User: The target is a type II toxin-antitoxin system HicA family toxin from Bacillota.

Target sequence: MSKIEKLIAKIENYKSGNKIEFSDLEKYLKYSGFKKKKQNGTSHVIFTHDLLDRPFPIPKHGNSVKEVYVKKAVELVEEINYRKEER

Starting antibody Fv, numbered sequentially along each chain: VH: QVQLQESGPGLVKPSQTLSLTCSFSGFSLSEEFEVVGWIRQPSGKGLEWLAHIFWNDKKHYNPSLKSRLTISKDTSKNQVSLKITSVTAADTAVYFCAREGFEEAAFDSWGQGTLVTVSS VL: DIQMTQSTSSLSASVGDRVTITCRASQSVGLDLNWYQQKPGKAVKLLIYWVVLLYSGVPSRFSGSGSGTDYTLTISSLQQEDFATYFCQQDRRSPWTFGQGTKLEIK

Predicted structure:
Amino acid sequence: MSKIEKLIAKIENYKSGNKIEFSDLEKYLKYSGFKKKKQNGTSHVIFTHDLLDRPFPIPKHGNSVKEVYVKKAVELVEEINYRKEER
Amino acid sequence: QVQLQESGPGLVKPSQTLSLTCSFSGFSLSEEFEVVGWIRQPSGKGLEWLAHIFWNDKKHYNPSLKSRLTISKDTSKNQVSLKITSVTAADTAVYFCAREGFEEAAFDSWGQGTLVTVSS
Amino acid sequence: DIQMTQSTSSLSASVGDRVTITCRASQSVGLDLNWYQQKPGKAVKLLIYWVVLLYSGVPSRFSGSGSGTDYTLTISSLQQEDFATYFCQQDRRSPWTFGQGTKLEIK
Repeated sequence: MSKIEKLIAKIENYKSGNKIEFSDLEKYLKYSGFKKKKQNGTSHVIFTHDLLDRPFPIPKHGNSVKEVYVKKAVELVEEINYRKEER
Repeated sequence: QVQLQESGPGLVKPSQTLSLTCSFSGFSLSEEFEVVGWIRQPSGKGLEWLAHIFWNDKKHYNPSLKSRLTISKDTSKNQVSLKITSVTAADTAVYFCAREGFEEAAFDSWGQGTLVTVSS
Repeated sequence: DIQMTQSTSSLSASVGDRVTITCRASQSVGLDLNWYQQKPGKAVKLLIYWVVLLYSGVPSRFSGSGSGTDYTLTISSLQQEDFATYFCQQDRRSPWTFGQGTKLEIK
């Protein structure tokens, strides 16, 4: 498997207790069509997608991310795919 | 500090148009990703989302009420308005405006509510 | 529309009790599930968003859990100020819909 295929599998098949680095989640989101928006002086990094009405803010505390943000990212990619099919 | 306050007519007769105003402070709808919505609660009952308006003037309405609802904003006055046409007794409720939190994407700041009674 | 059902409309408890309030969605809402507190004459307060995340300033005795269609709000040790009505809400699909509420009363 390619590096990007391994990353997608790691994120989408996430198991409780595994650690996911922020940089890996960022790559997954960028591959899925999200754009990174400039931080406004907070700990949050903001991602946007043209098919979503709301931004996806992720707090950056060191190198890892909480499980809930990994799960939310996967759900948003599923929502994007749904909206593409709805067209 | 984010604050919102609703104002409305108190009493409206059936078939008339109900007009509500939300005045707020601590944020502006000129700021990116800001959203204000309207929620109502009939006496002793649950909450019903009505509509919301985005900083970029995008609007969403509850489909069950869409033909009767108009939401608008006046950014310079920090106000959002809601109109409901052809009211009936079923529109008697406490009406709330609320801001969606940027990080939460949920209604994190609410007004106190204003009671509107539809009665002849 | 996604219907949100809180099967218990009223619940009696004493200060210090562990209380759970349940919410069921008619279809999966994933992480798009929020909890609110309402007291008479006061503004509605956001407690929990994304099922599990505590809103700023909310006491740590509040927690949320669940997935798919079944969700819970837990108060680990009930305080006097927690007697209120609690609503779940989904924002997965428009229209945004609320549960009917669970009123928490003094036993």

Reply: Structures and outcomes alike come from computational prediction, not from an assay.

User: Light Gly30 grazes target Glu75, while light Arg93 salt-bridges target Glu79 and touches Tyr82. Would ordering light Gly30→Tyr with Arg93→Tyr give me a better binder?

Reply: No, a worse one is predicted. Light Tyr30 rests against target Glu75, but light Tyr93 has no lasting contact. The lost salt bridge may matter, though either replacement could be responsible.

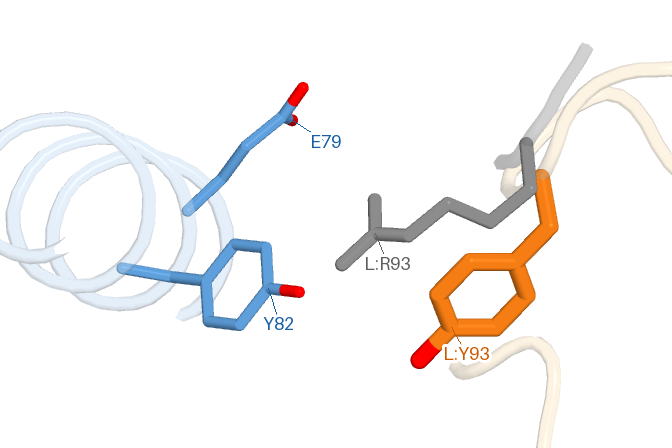
Light Arg93→Tyr beside target Glu79 and Tyr82, with the old side chain gray, the new one orange and target residues blue. These views use one predicted model apiece and draw its polar contacts as dashes; the discussion ignores those that don't recur across predictions.

User: Light Leu31 nestles among target Val68, Lys71, Lys72 and Glu75, its backbone hydrogen-bonding to that glutamate. Is light Leu31→Ala expected to enhance or reduce affinity?

Reply: It is expected to reduce it greatly. The mutant cannot be placed reliably on the target. Alanine is probably too short to cover this helical surface.

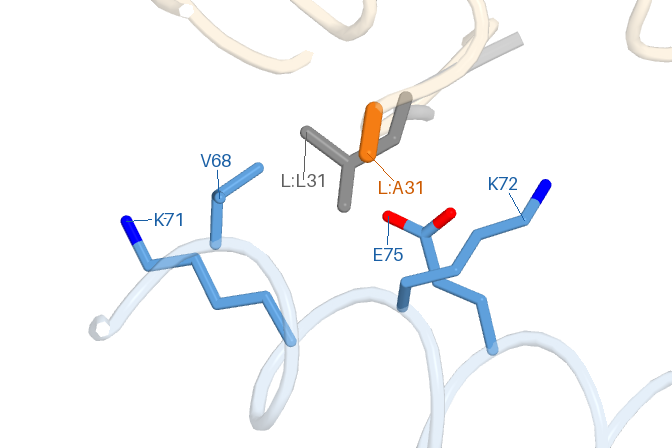
Light Leu31→Ala with target Val68, Lys71, Lys72 and Glu75.

User: Heavy Glu103 hydrogen-bonds to target His44 and touches Pro57, while heavy Ala105 brushes target Arg54. Should I worry that heavy Glu103→Asn with Ala105→Leu might wreck binding?

Reply: No, the pair is predicted to enhance it and becomes the running best. Heavy Asn103 still touches target His44, while heavy Leu105 lies against target Arg54, Pro55 and Pro57, with a backbone hydrogen bond to the arginine. Leucine plausibly fills space that alanine leaves empty, but neither replacement is tested alone.

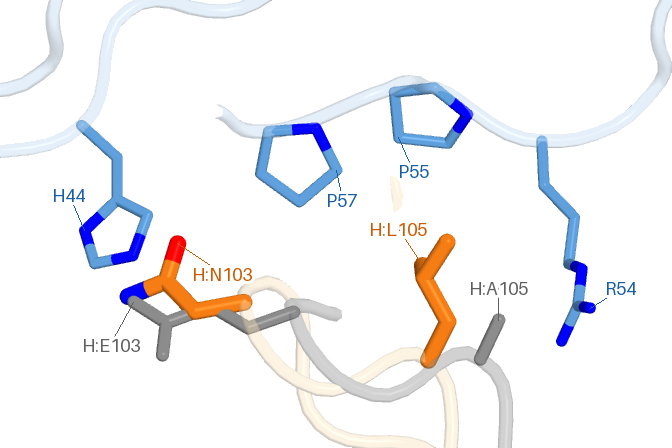
Heavy Glu103→Asn and Ala105→Leu with target His44, Arg54, Pro55 and Pro57.

User: Heavy Glu32 salt-bridges target Lys37, and light Trp50 covers target Phe56, Pro57, Val68, Tyr69 and Lys72. Does heavy Glu32→Asp with light Trp50→Val weaken the interaction?

Reply: Yes, the modelled interaction weakens. Heavy Asp32 loses the bridge, and light Val50 only skims target Val68. Both seem too short for their partners, though their shares of the loss are unclear.

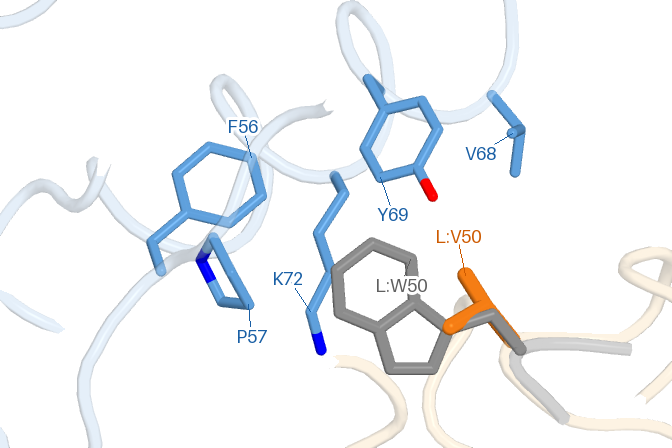
Light Trp50→Val with target Phe56, Pro57, Val68, Tyr69 and Lys72.

User: Heavy Ser30 has no consistent target contact. Is heavy Ser30→Ala deleterious to binding?

Reply: No, it is predicted to be neutral. Alanine finds no partner either, which probably explains why. The running best keeps serine.

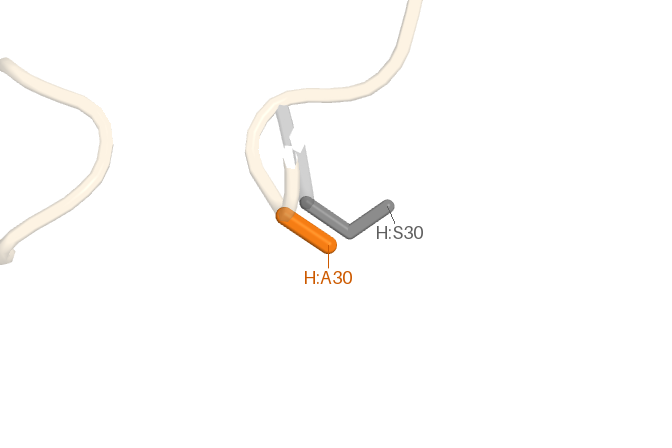
Heavy Ser30→Ala, with no target residue near enough to draw.

User: Heavy Glu100 salt-bridges target Arg54. Would heavy Glu100→Thr give me a better binder than I have now?

Reply: Yes, a better binder is predicted, and this replacement joins the running best. Threonine makes no stable contact itself, but light Trp96 now meets target Arg54 and heavy Phe54 meets target Asp53. The smaller, uncharged side chain may let that target loop settle against other partners.

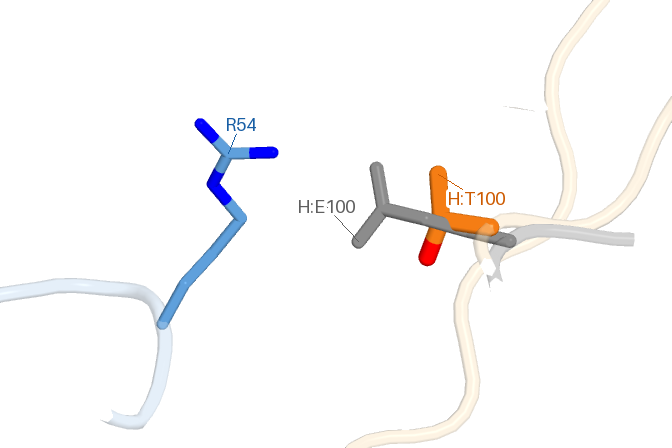
Heavy Glu100→Thr with target Arg54.

User: Light Arg92 forms a salt bridge with target Glu75. Should light Arg92→Asn raise or lower affinity?

Reply: It is expected to lower it. Asparagine loses hold of the target, presumably lacking both the reach and the charge to pair with the glutamate.

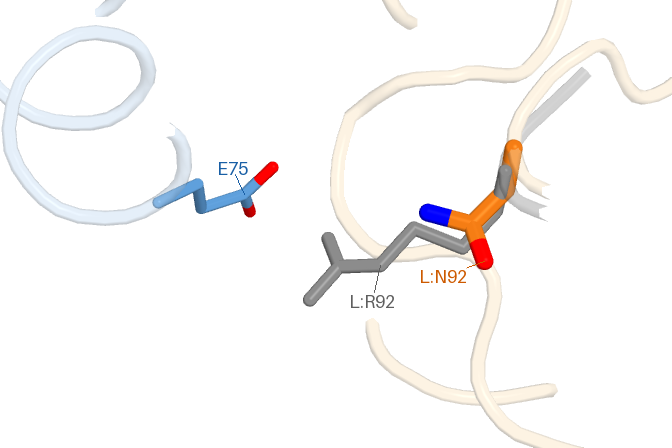
Light Arg92→Asn with target Glu75.

User: Heavy His60 just reaches target Asp53. I'm worried heavy His60→Trp might wreck binding. Should I be?

Reply: No, predicted binding is about the same, so histidine stays. Tryptophan leans on target Asp53 and hydrogen-bonds to it, but these added contacts bring no evident benefit.

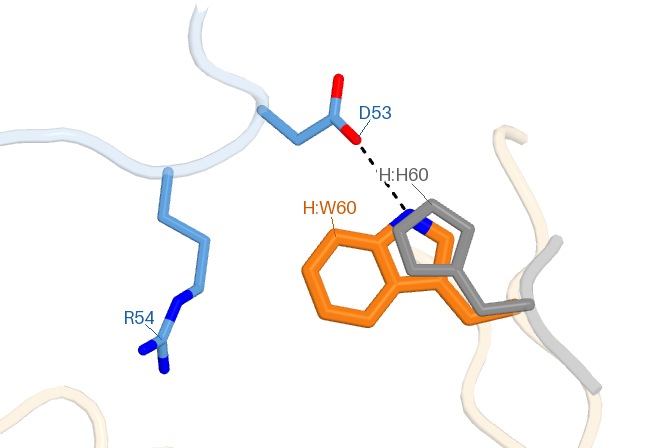
Heavy His60→Trp with target Asp53 and Arg54.

User: Light Gly30 lies at the edge of target Glu75. Does light Gly30→Lys weaken the interaction?

Reply: Yes, it is predicted to. Lysine touches target Glu75 and salt-bridges Glu78, but light Leu31 loses its backbone hydrogen bond to target Glu75. A long side chain here may displace the binder's loop.

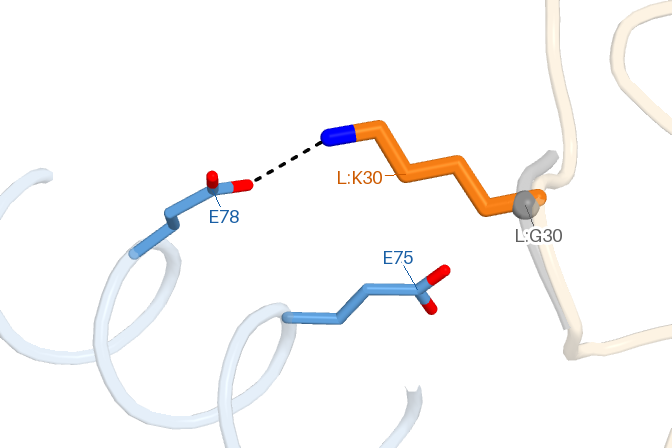
Light Gly30→Lys with target Glu75 and Glu78.

User: At that same glycine beside target Glu75, is light Gly30→Arg deleterious?

Reply: Yes, strongly so in the prediction. Arginine bridges to both target Glu75 and Glu78, yet the light Leu31 backbone bond disappears again. Loop shape may matter more than added charge pairs, though the contacts don't explain why this loss is so large.

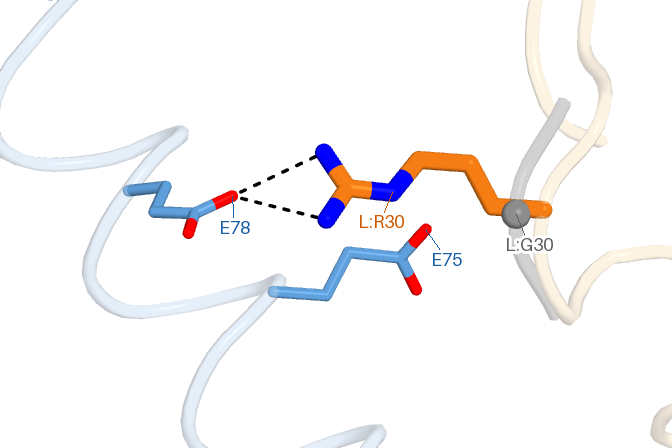
Light Gly30→Arg with target Glu75 and Glu78.

User: Light Arg93 pairs with target Glu79. Would ordering light Arg93→Lys get me a better binder?

Reply: No, the prediction is a worse binder. Lysine keeps the charge but loses the salt bridge, suggesting that arginine's longer reach and broad tip matter.

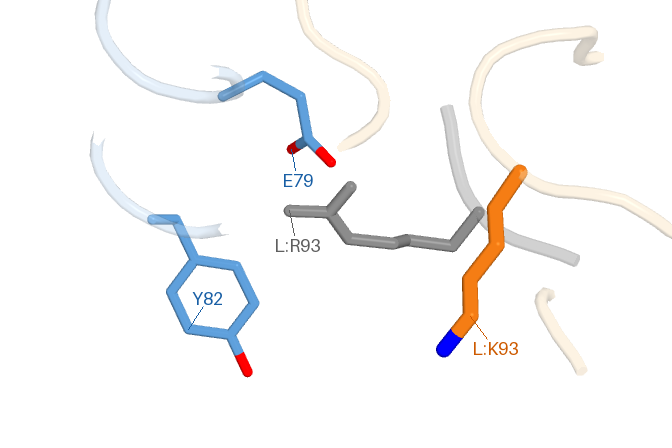
Light Arg93→Lys with target Glu79 and Tyr82.

User: Heavy Phe102 rests on target Ile46, and light Trp50 spans target Phe56, Pro57, Val68, Tyr69 and Lys72. Is heavy Phe102→Arg with light Trp50→Asn expected to enhance or reduce affinity?

Reply: It is expected to do neither, and the running best stands. Heavy Arg102 only brushes target Asn40 and Pro57, and light Asn50 hardly reaches target Val68. The contacts don't explain why losing so much packing is tolerated.

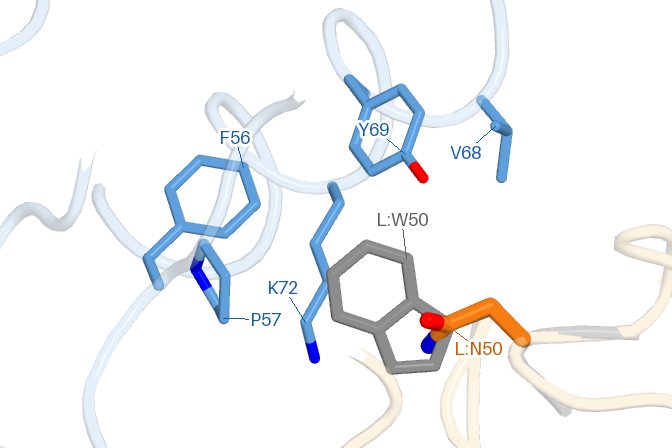
Light Trp50→Asn with target Phe56, Pro57, Val68, Tyr69 and Lys72.

User: Heavy Phe102 touches target Ile46, and heavy Asn103 touches target His44 and Pro57. Should I worry about heavy Phe102→Tyr with Asn103→Glu?

Reply: No, the pair seems to leave predicted binding alone, and is not carried forward. Tyrosine keeps the contact with target Ile46, and glutamate hydrogen-bonds to target Thr42 and His44. Tolerating the restored glutamate hints that heavy Leu105 drives the earlier gain, without proving it.

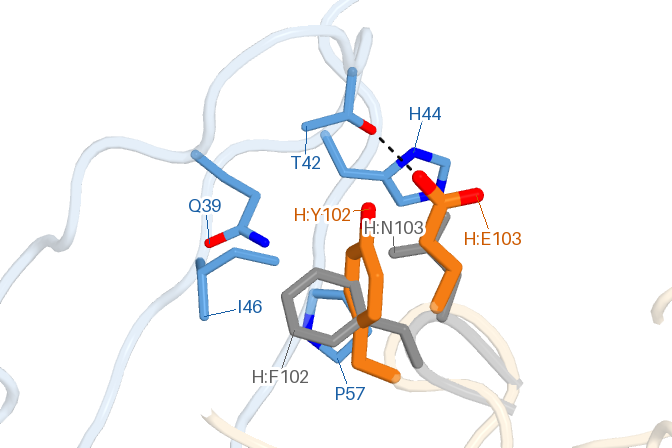
Heavy Phe102→Tyr and Asn103→Glu with target Gln39, Thr42, His44, Ile46 and Pro57.

User: Light Asp32 salt-bridges target Lys72 near the like-charged Glu75, and light Leu53 lies on target Val68 and Tyr69. Does light Asp32→Tyr with Leu53→Ile weaken the interaction?

Reply: Yes, the computed interaction is weaker. Isoleucine keeps the same partners, while tyrosine rests on target Glu75 without the bridge. Losing that charge pair may outweigh any relief from repulsion, though isoleucine's shape could also contribute.

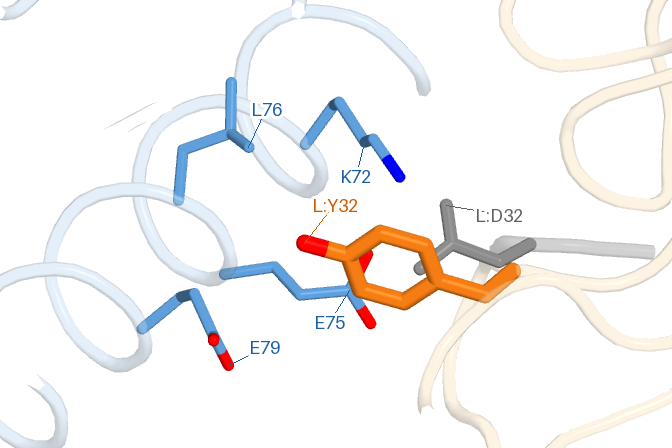
Light Asp32→Tyr with target Lys72, Glu75, Leu76 and Glu79.

User: Light Val52 contacts target Val68, and light Trp96 lies against target Arg54. Is light Val52→Glu with Trp96→Tyr deleterious?

Reply: Yes, it is predicted to be. Glutamate scarcely meets target Val68, while target Arg54 loses both the ring contact and a salt bridge with light Asp91. A charge beside a nonpolar patch, a smaller ring, or both could be the cause.

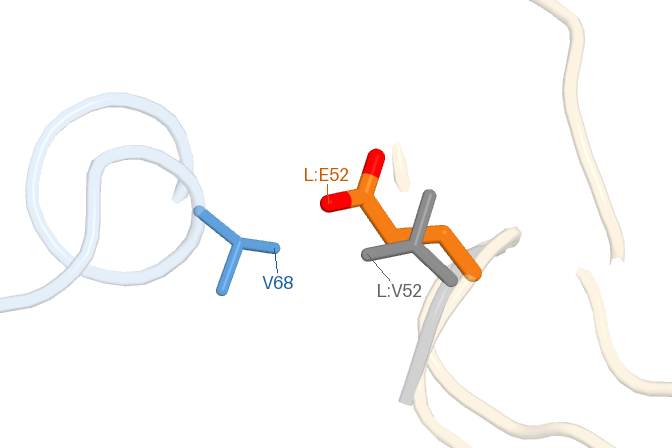
Light Val52→Glu with target Val68.

User: Heavy Asn103 sits against target His44 and Pro57. Would heavy Asn103→Gln give me a better binder?

Reply: No, an equivalent one is predicted, so asparagine stays. Glutamine still touches target His44, as every side chain tried here does, and that may be enough.

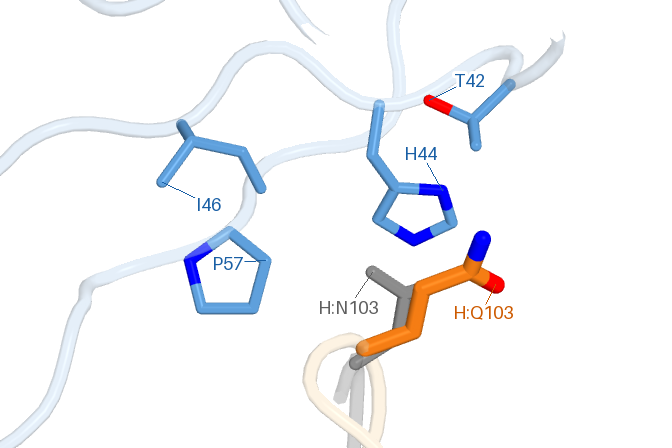
Heavy Asn103→Gln with target Thr42, His44, Ile46 and Pro57.

User: Heavy Phe54 touches target Asp53, and light Leu31 contacts target Val68, Lys71, Lys72 and Glu75. Is heavy Phe54→Ile with light Leu31→Phe expected to be affinity-enhancing or affinity-reducing?

Reply: Expected to be reducing. Heavy Ile54 has no steady partner, and light Phe31 loses both target Lys72 and the backbone bond to target Glu75. The ring may fit the helix poorly, but this mutant cannot separate the two replacements.

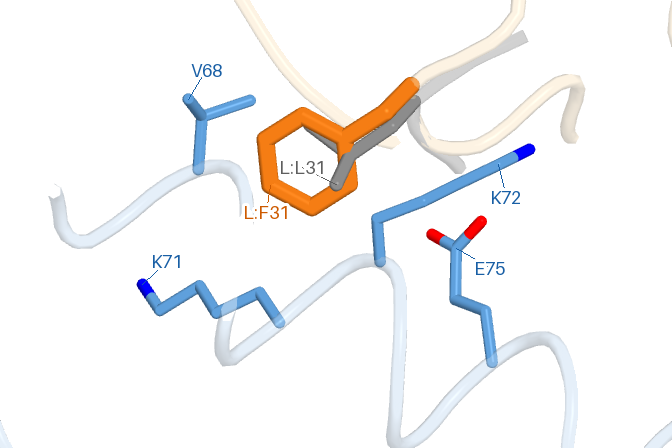
Light Leu31→Phe with target Val68, Lys71, Lys72 and Glu75.

User: Which design is best overall?

Reply: The mutant carrying heavy Glu100→Thr, Glu103→Asn and Ala105→Leu. It is predicted to bind far better than the start, with a confidently modelled interface.

Its sequence: VH: QVQLQESGPGLVKPSQTLSLTCSFSGFSLSEEFEVVGWIRQPSGKGLEWLAHIFWNDKKHYNPSLKSRLTISKDTSKNQVSLKITSVTAADTAVYFCARTGFNELAFDSWGQGTLVTVSS VL: DIQMTQSTSSLSASVGDRVTITCRASQSVGLDLNWYQQKPGKAVKLLIYWVVLLYSGVPSRFSGSGSGTDYTLTISSLQQEDFATYFCQQDRRSPWTFGQGTKLEIK

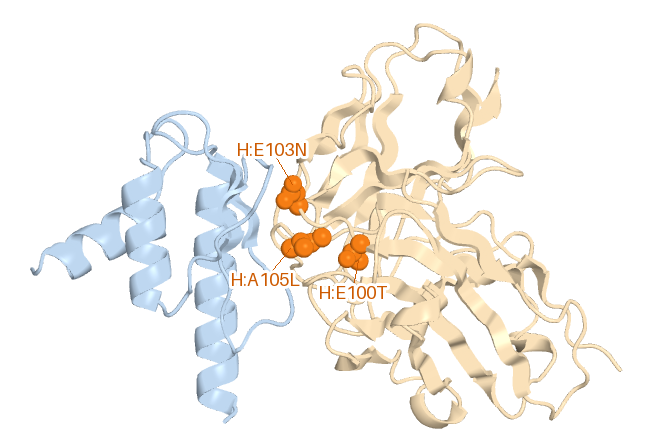
The whole final complex, with the target pale blue, the binder pale orange and side chains that differ from the start as orange spheres.

User: What does this target want from a binder?

Reply: Along the target's helix, the predictions favor leucine at light 31, with its backbone bond to target Glu75, and glycine at light 30. They favor arginines at light 92 and 93 for target Glu75 and Glu79. Paired replacements suggest, less firmly, keeping light Asp32 for target Lys72, heavy Glu32 for target Lys37, and nonpolar side chains around target Val68. Light Trp50 makes broad contact, but is not shown to be essential.

At the target's loop from Asp53 to Pro55, they favor a small, uncharged threonine at heavy 100 and probably leucine at heavy 105. Light Asp91 and Trp96 then hold target Arg54, while heavy Phe54 and Lys58 meet target Asp53. Heavy 103 appears to accept several polar side chains.

The predictions argue against bulk at light 30, shrinking light Leu31, and replacing either arginine, even with lysine at light 93. They also disfavor new salt bridges that come at the expense of the backbone bond to the helix.